The target is the IIA subunit of a PTS glucose transporter from Erysipelotrichales. Its site spans short helices, strands and loops, and mixes nonpolar with charged side chains. The starting design was a helical minibinder of 65 residues. All structures and outcomes here were computed, and none was measured experimentally.

Target sequence: MKLFSKTKKIELFAPVDGECIPLEQINDKVFSSKLMGDGVAFKFNGNTVYSPIEGIITMVFPTKHAYGIRTKTGAEILIHIGMDTANLNGLGFTSLVKEGDKVRVHDPLTQLDRSIFEKNNISLITPLVITNSQEISYEFLEVGNNVEAGKTIIGYIGK

Starting binder: MSEEEKEVLKEYTEEEIEEMFEIFDDFVENGSLTDEEFEKVEKILKKPSDFKLLFRAYQEYKKNQ

Computed backbone of the complex, before any changes:
């Protein structure tokens, strides 16, 4: 019976320009073991991270490297920009949102100065996870493919 | 706080919750866990899926401070 699975799904768009990779390939045990939820990651090529979905910003981490978004359907999305980027204490990030802001697909969340990350040999591999993935139906589509921020549909989120 | 979040908190002692919340402070501040912190998480958690439920409870706790 396919009728129930097709009635309520929301498109999830790429938050960055880059390559979509399996979450398991991240060199970080919290994300690669899915302790923070199921998702994908990106080898990020651009300078701006965008909202992948319509929702409310629920968290901007103190060091500006991670962003929480709650969707209308109750999915909780975390985007974590790079590995070890918190150690920069916000250097290289310009946050364009704050907790409580409403966002739409392709609204900018933060801008990066890549030269700072390059100087410090900091990886910009960026997980996107659904932190309540066991409560939410979802599908990810583009693992192994290049994606364009705000244009490539990388998944669907249901009820 | 969801019922699932409330239920997971009941499965842990106050000491375990306090230690997990201190680890979450470091995770939010540092963006990662040290190998020692990850080992503590593994010893405390009864199920791996509890990590993210405890993290959501932690976020709610921090909001209400």

Each round changed binder residues in the template, the best design so far, and was compared with that template.

## Round 1

Phe38→Tyr altered a helix 3 residue resting against target Lys29, Val30 and Leu35, while Lys63→Gln altered one that grazed target Glu99. Predicted binding was essentially unchanged, and neither change was kept. Tyr38 lost Val30, while Gln63 hydrogen-bonded to the target's Thr58 backbone, so a loss and a gain may have offset each other.

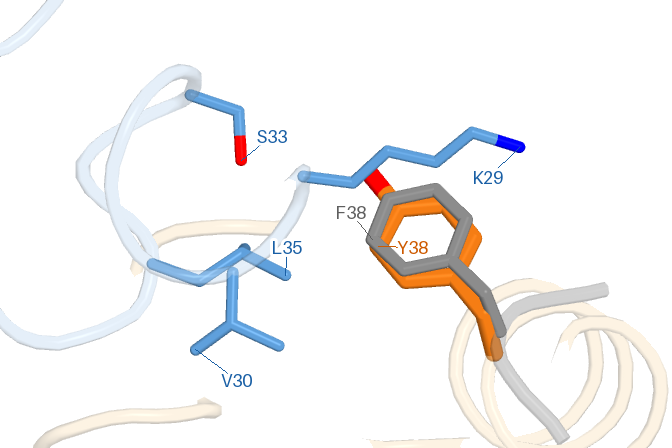
Phe38→Tyr near Lys29, Val30 and Leu35, with the old side chain gray, the new one orange and target residues blue. Dashes in these pictures mark polar contacts in a single prediction; the discussion ignores those that don't recur across predictions.

## Round 2

Lys52→Ala shortened a helix 4 side chain lying against target Met36 and Gly37. The variant far outperformed the template in silico and replaced it. Ala52 kept Met36 and formed a backbone-to-backbone hydrogen bond with target Leu35. Binder Phe55 also reached target Phe61, and binder Arg56 reached target Glu76. Removing the long, charged lysine probably let the helix settle closer.

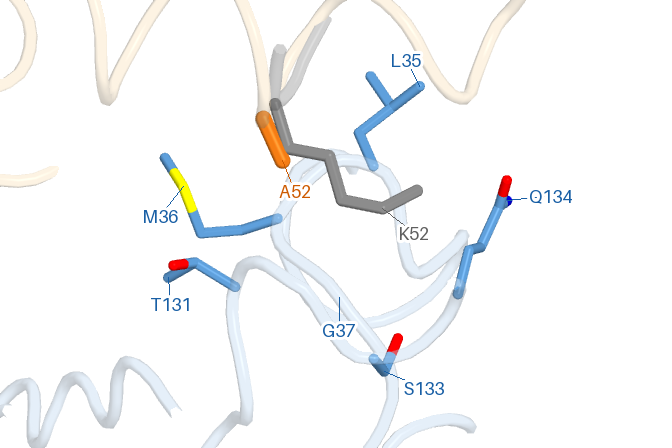
Lys52→Ala beside target Leu35, Met36, Gly37 and Thr131.

## Round 3

Asn30→Gly, Leu33→Glu, Phe38→His and Leu53→Ile were combined. Leu33 and Phe38 had both met target Val30, with Phe38 also covering Lys29 and Leu35; Asn30 and Leu53 had only brushed target Ala86 and Glu135, respectively. Predicted binding was reduced, and the set was dropped.

Glu33 still met Val30, but His38 kept only Lys29. Binder Phe27 gained target Phe61 and His80, yet binder Gly31 lost its backbone hydrogen bond to His80, and binder Arg56 its salt bridge to Glu135. Polar groups beside nonpolar Val30 may have been costly, though no change was isolated.

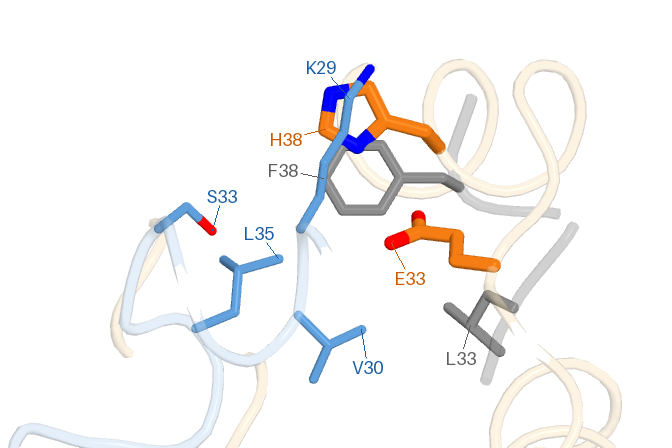
Phe38→His and Leu33→Glu near target Lys29, Val30 and Leu35.

## Round 4

Glu4→Gln neutralized a helix 1 residue close to the similarly charged target Glu135. The predicted effect was neutral, and Glu4 stayed. Gln4 retained the contact, suggesting that the repulsion had cost little.

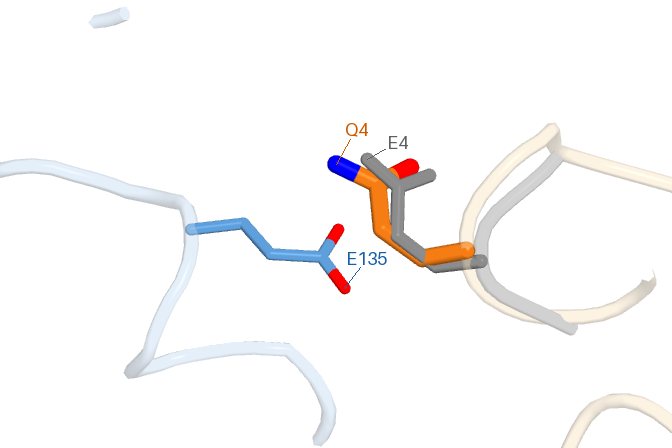
Glu4→Gln beside target Glu135.

## Round 5

This round made Glu14→Asp, Asp26→Ser, Phe38→Leu and Gln59→Val. The first two positions had no lasting target contact; Phe38 lay against target Lys29, Val30 and Leu35, and Gln59 against target Met59. The variant was predicted to bind better and became the template.

Leu38 kept only Lys29, Val59 stayed on Met59, and binder Phe27 gained target Phe61. Valine may suit the nonpolar methionine better than glutamine did, but the credit could not be divided.

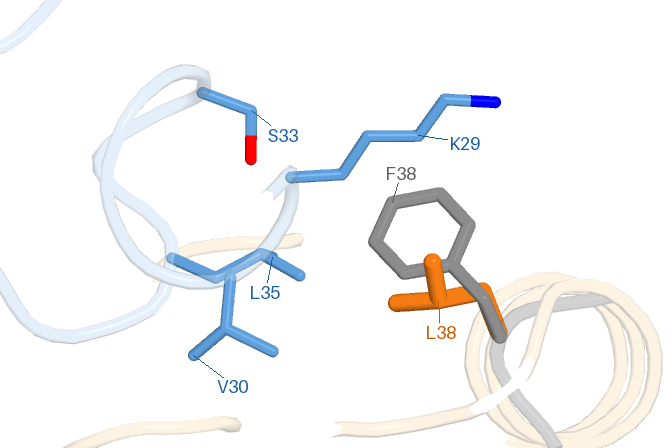
Phe38→Leu near target Lys29, Val30 and Leu35.

## Round 6

Phe51→Pro replaced a helix 4 ring nestled among target Val30, Leu35 and Met36. It was predicted to destabilize the complex severely and was discarded. Pro51 reached only Leu35, and binder Phe27, Gly31 and Ala52 lost their contacts with target Phe61, His80 and Met36, respectively. Proline probably both vacated a hydrophobic patch and distorted the helix.

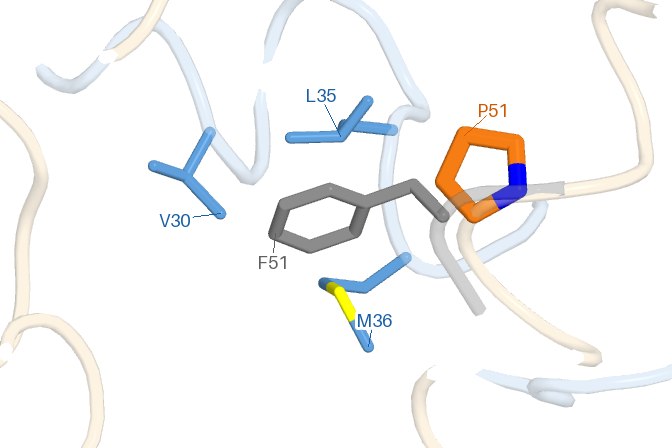
Phe51→Pro among target Val30, Leu35 and Met36.

## Round 7

Glu42→Leu changed a helix 3 position with no consistent target contact. The variant matched the template in silico and was not adopted. Leu42 likewise stayed clear of the target.

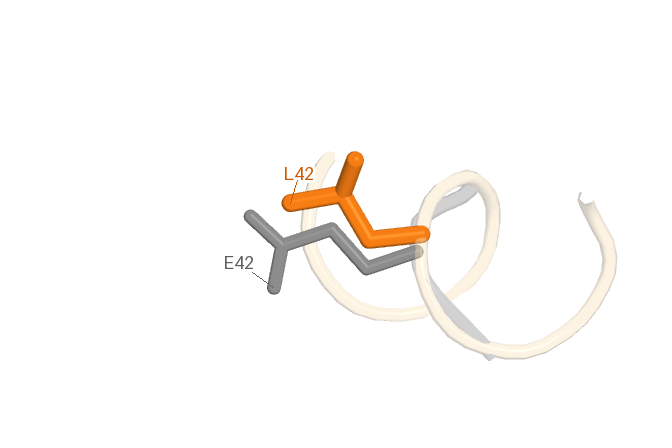
Glu42→Leu, with no target residue close enough to draw.

## Round 8

Glu22→Lys reversed a charge in helix 2, away from the interface. Predicted binding stayed level, so the template stood. Lys22 found no target partner, which probably explains the indifference.

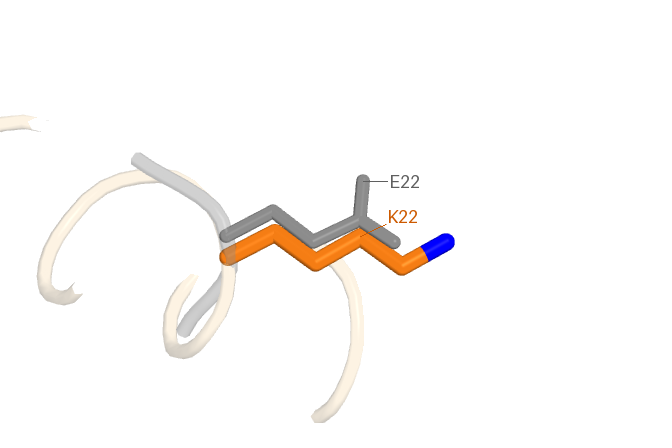
Glu22→Lys, with no target residue in range.

## Round 9

Glu42→Leu was paired with Leu53→Thr in helix 4; neither old residue held a stable target contact. Predicted binding was improved, and both changes were carried forward. Leu42 just brushed target Leu35, while Thr53 made no lasting contact. Since Leu42 alone had been neutral, the gain probably required Thr53, alone or in combination. The contacts did not explain it.

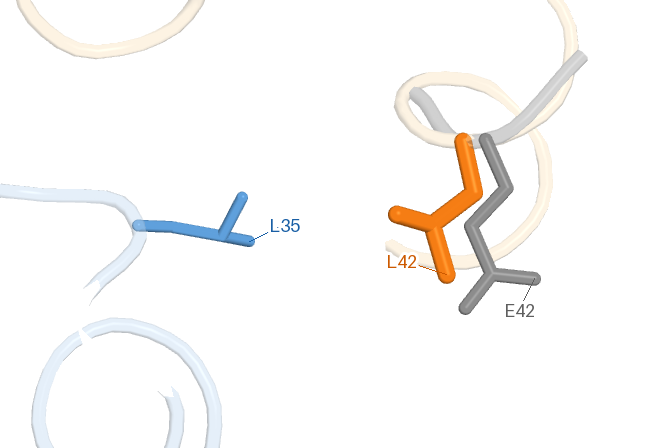
Glu42→Leu near target Leu35.

## Round 10

Met20→Leu exchanged nonpolar side chains at a helix 2 position that did not engage the target. No appreciable effect was predicted, and Met20 remained. The leucine, a conservative replacement, also stayed out of the interface.

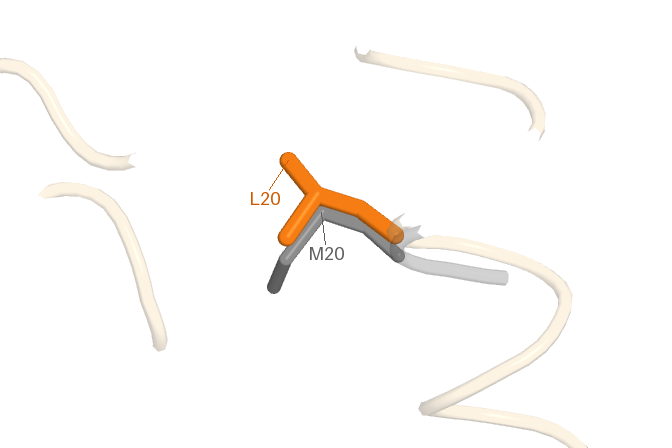
Met20→Leu, with no target residue near enough to show.

## Round 11

Ser49→Glu added a charge to helix 4 where the serine met target Gln134. The variant was predicted to bind about as well as the template and was set aside. Glu49 kept that contact without gaining another, suggesting a tolerant position.

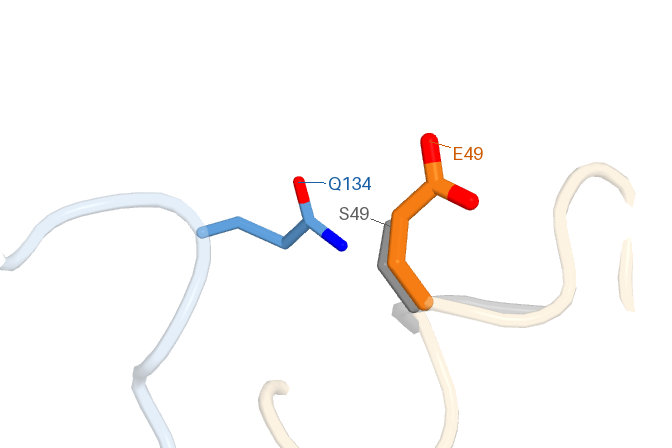
Ser49→Glu beside target Gln134.

## Round 12

Phe27→Tyr and Leu38→Ile were made together. Phe27, in helix 2, sat among target Val30, Phe31, Met36 and Phe61, while Leu38 touched target Lys29. The pair underperformed in silico and was rejected.

Ile38 kept Lys29, but Tyr27 lost both target phenylalanines. Its hydroxyl may fit poorly in this hydrophobic pocket, although a cost from the isoleucine could not be excluded.

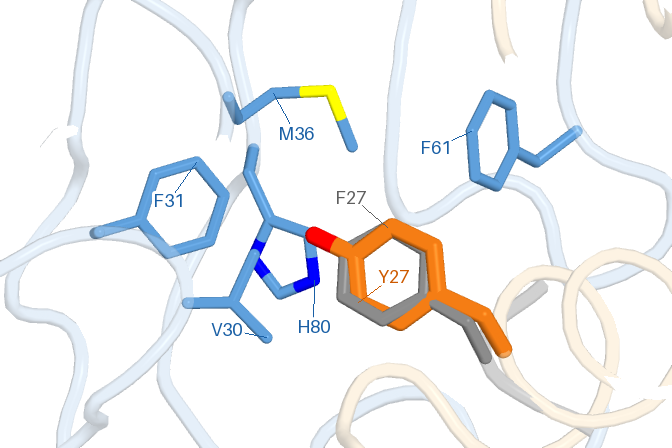
Phe27→Tyr among target Val30, Phe31, Met36 and Phe61.

## Round 13

Gly31→Leu added a side chain to a loop residue whose backbone hydrogen-bonded to target His80. The predicted effect was negative, and glycine was retained.

Leu31 preserved the bond and met target His65, Thr85 and Ala86, while binder Asp35 gained a salt bridge to target Lys29. These added contacts did not account for the decline. The loop may need a backbone shape that glycine adopts more easily.

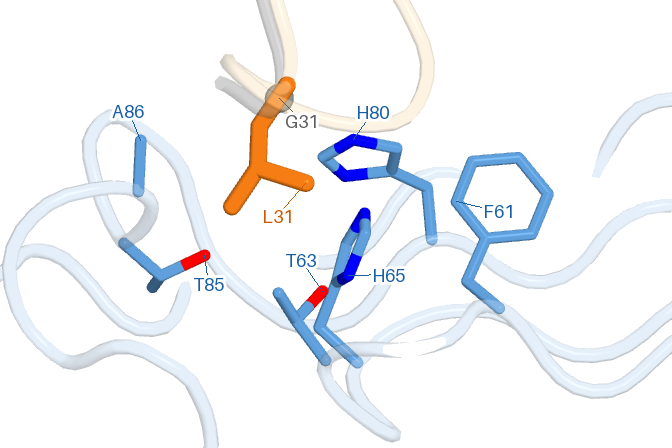
Gly31→Leu near target His65, His80, Thr85 and Ala86.

## Round 14

The changes were Leu45→Phe, Phe51→Met, Ala52→Ser and Phe55→Asp. Leu45, in a loop, had skimmed target Leu35. The other three surrounded target Met36, with Phe51 also on Val30 and Leu35, Ala52 on Thr131, and Phe55 on Phe61. Predicted binding fell sharply, and the template was kept.

The variant had no reliable placement on the target. A charged aspartate between Met36 and Phe61 was a plausible cause, but was not tested alone.

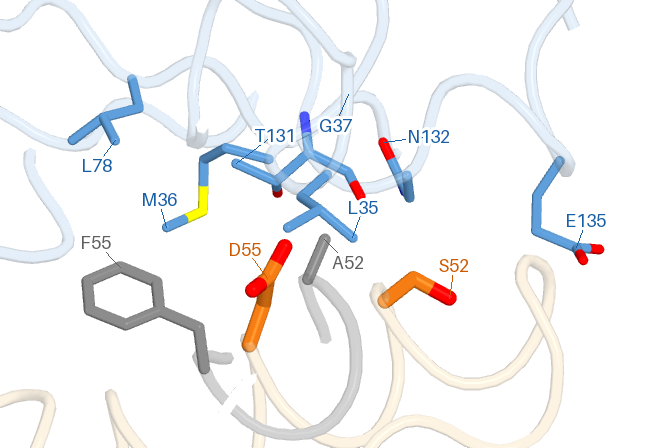
Ala52→Ser and Phe55→Asp laid onto the earlier design's pose, near target Leu35, Met36 and Thr131.

## Round 15

Leu33→Ala, Phe51→Val, Ala52→Asn and Arg56→Leu all altered interface residues. Leu33 had touched target Val30; Phe51, Val30, Leu35 and Met36; and Ala52, Met36 and Thr131. Arg56 had lain along target Glu76, Thr131 and Asn132, hydrogen-bonding to the Thr131 backbone. This variant was predicted to bind far worse and was abandoned.

Its position on the target was uncertain. Smaller hydrophobic side chains, crowding at position 52 and removal of the arginine could each have contributed.

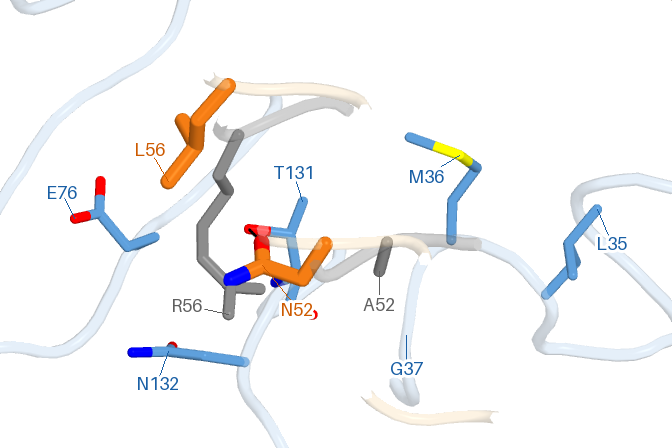
Ala52→Asn and Arg56→Leu near target Met36, Glu76, Thr131 and Asn132.

## Round 16

Gly31→Tyr, Arg56→Gly, Tyr58→Phe and Lys63→Ile were introduced together. Gly31 had hydrogen-bonded to target His80, and Arg56 and Lys63 to the target backbone at Thr131 and Thr58, respectively. Tyr58 had grazed target Met59. The combination greatly underperformed in silico and was not kept.

No dependable arrangement emerged. Bulk in the loop and the removal of hydrogen-bonding side chains from helix 4 were possible, inseparable causes.

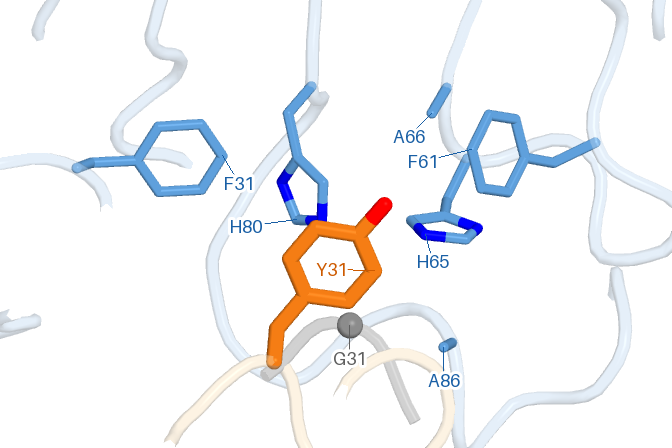
Gly31→Tyr near target Phe31, Phe61, His65 and His80.

## What the predictions favor

The best design came from round 9 and carried Glu14→Asp, Asp26→Ser, Phe38→Leu, Glu42→Leu, Lys52→Ala, Leu53→Thr and Gln59→Val. It was predicted to bind far better than the start, with a confidently modelled interface.

Final binder: MSEEEKEVLKEYTDEEIEEMFEIFDSFVENGSLTDEELEKVLKILKKPSDFATLFRAYVEYKKNQ

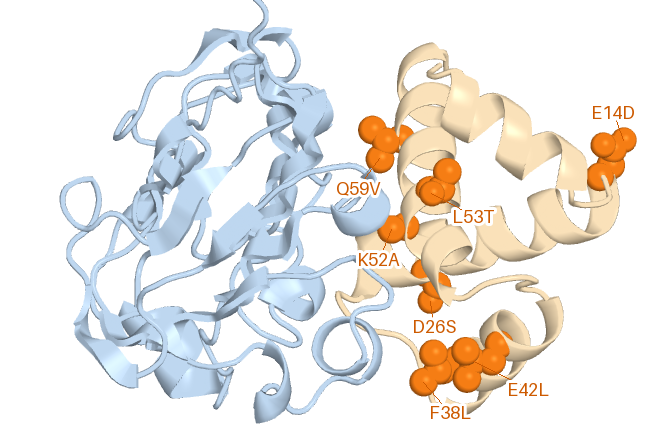
The final complex, with the target pale blue, the binder pale orange and side chains that differ from the start as orange spheres.

The predictions favored nonpolar coverage of target Val30, Phe31, Leu35, Met36, Met59 and Phe61. Binder phenylalanines at 27, 51 and 55 supplied its center, flanked by Val28, Leu33 and Val59. The clearest single-change preferences were alanine over lysine at 52, phenylalanine over proline at 51, and glycine over leucine at 31, beside target His80. At the rim, binder Arg56 and Lys63 offered hydrogen bonds to the target backbone, though neither was changed alone. Binder positions 4, 20, 22 and 49 tolerated the substitutions tried.

On this evidence, a binder should avoid a long side chain at 52, proline at 51, bulk at 31 and, less certainly, polar or smaller replacements for the residues covering the hydrophobic patch.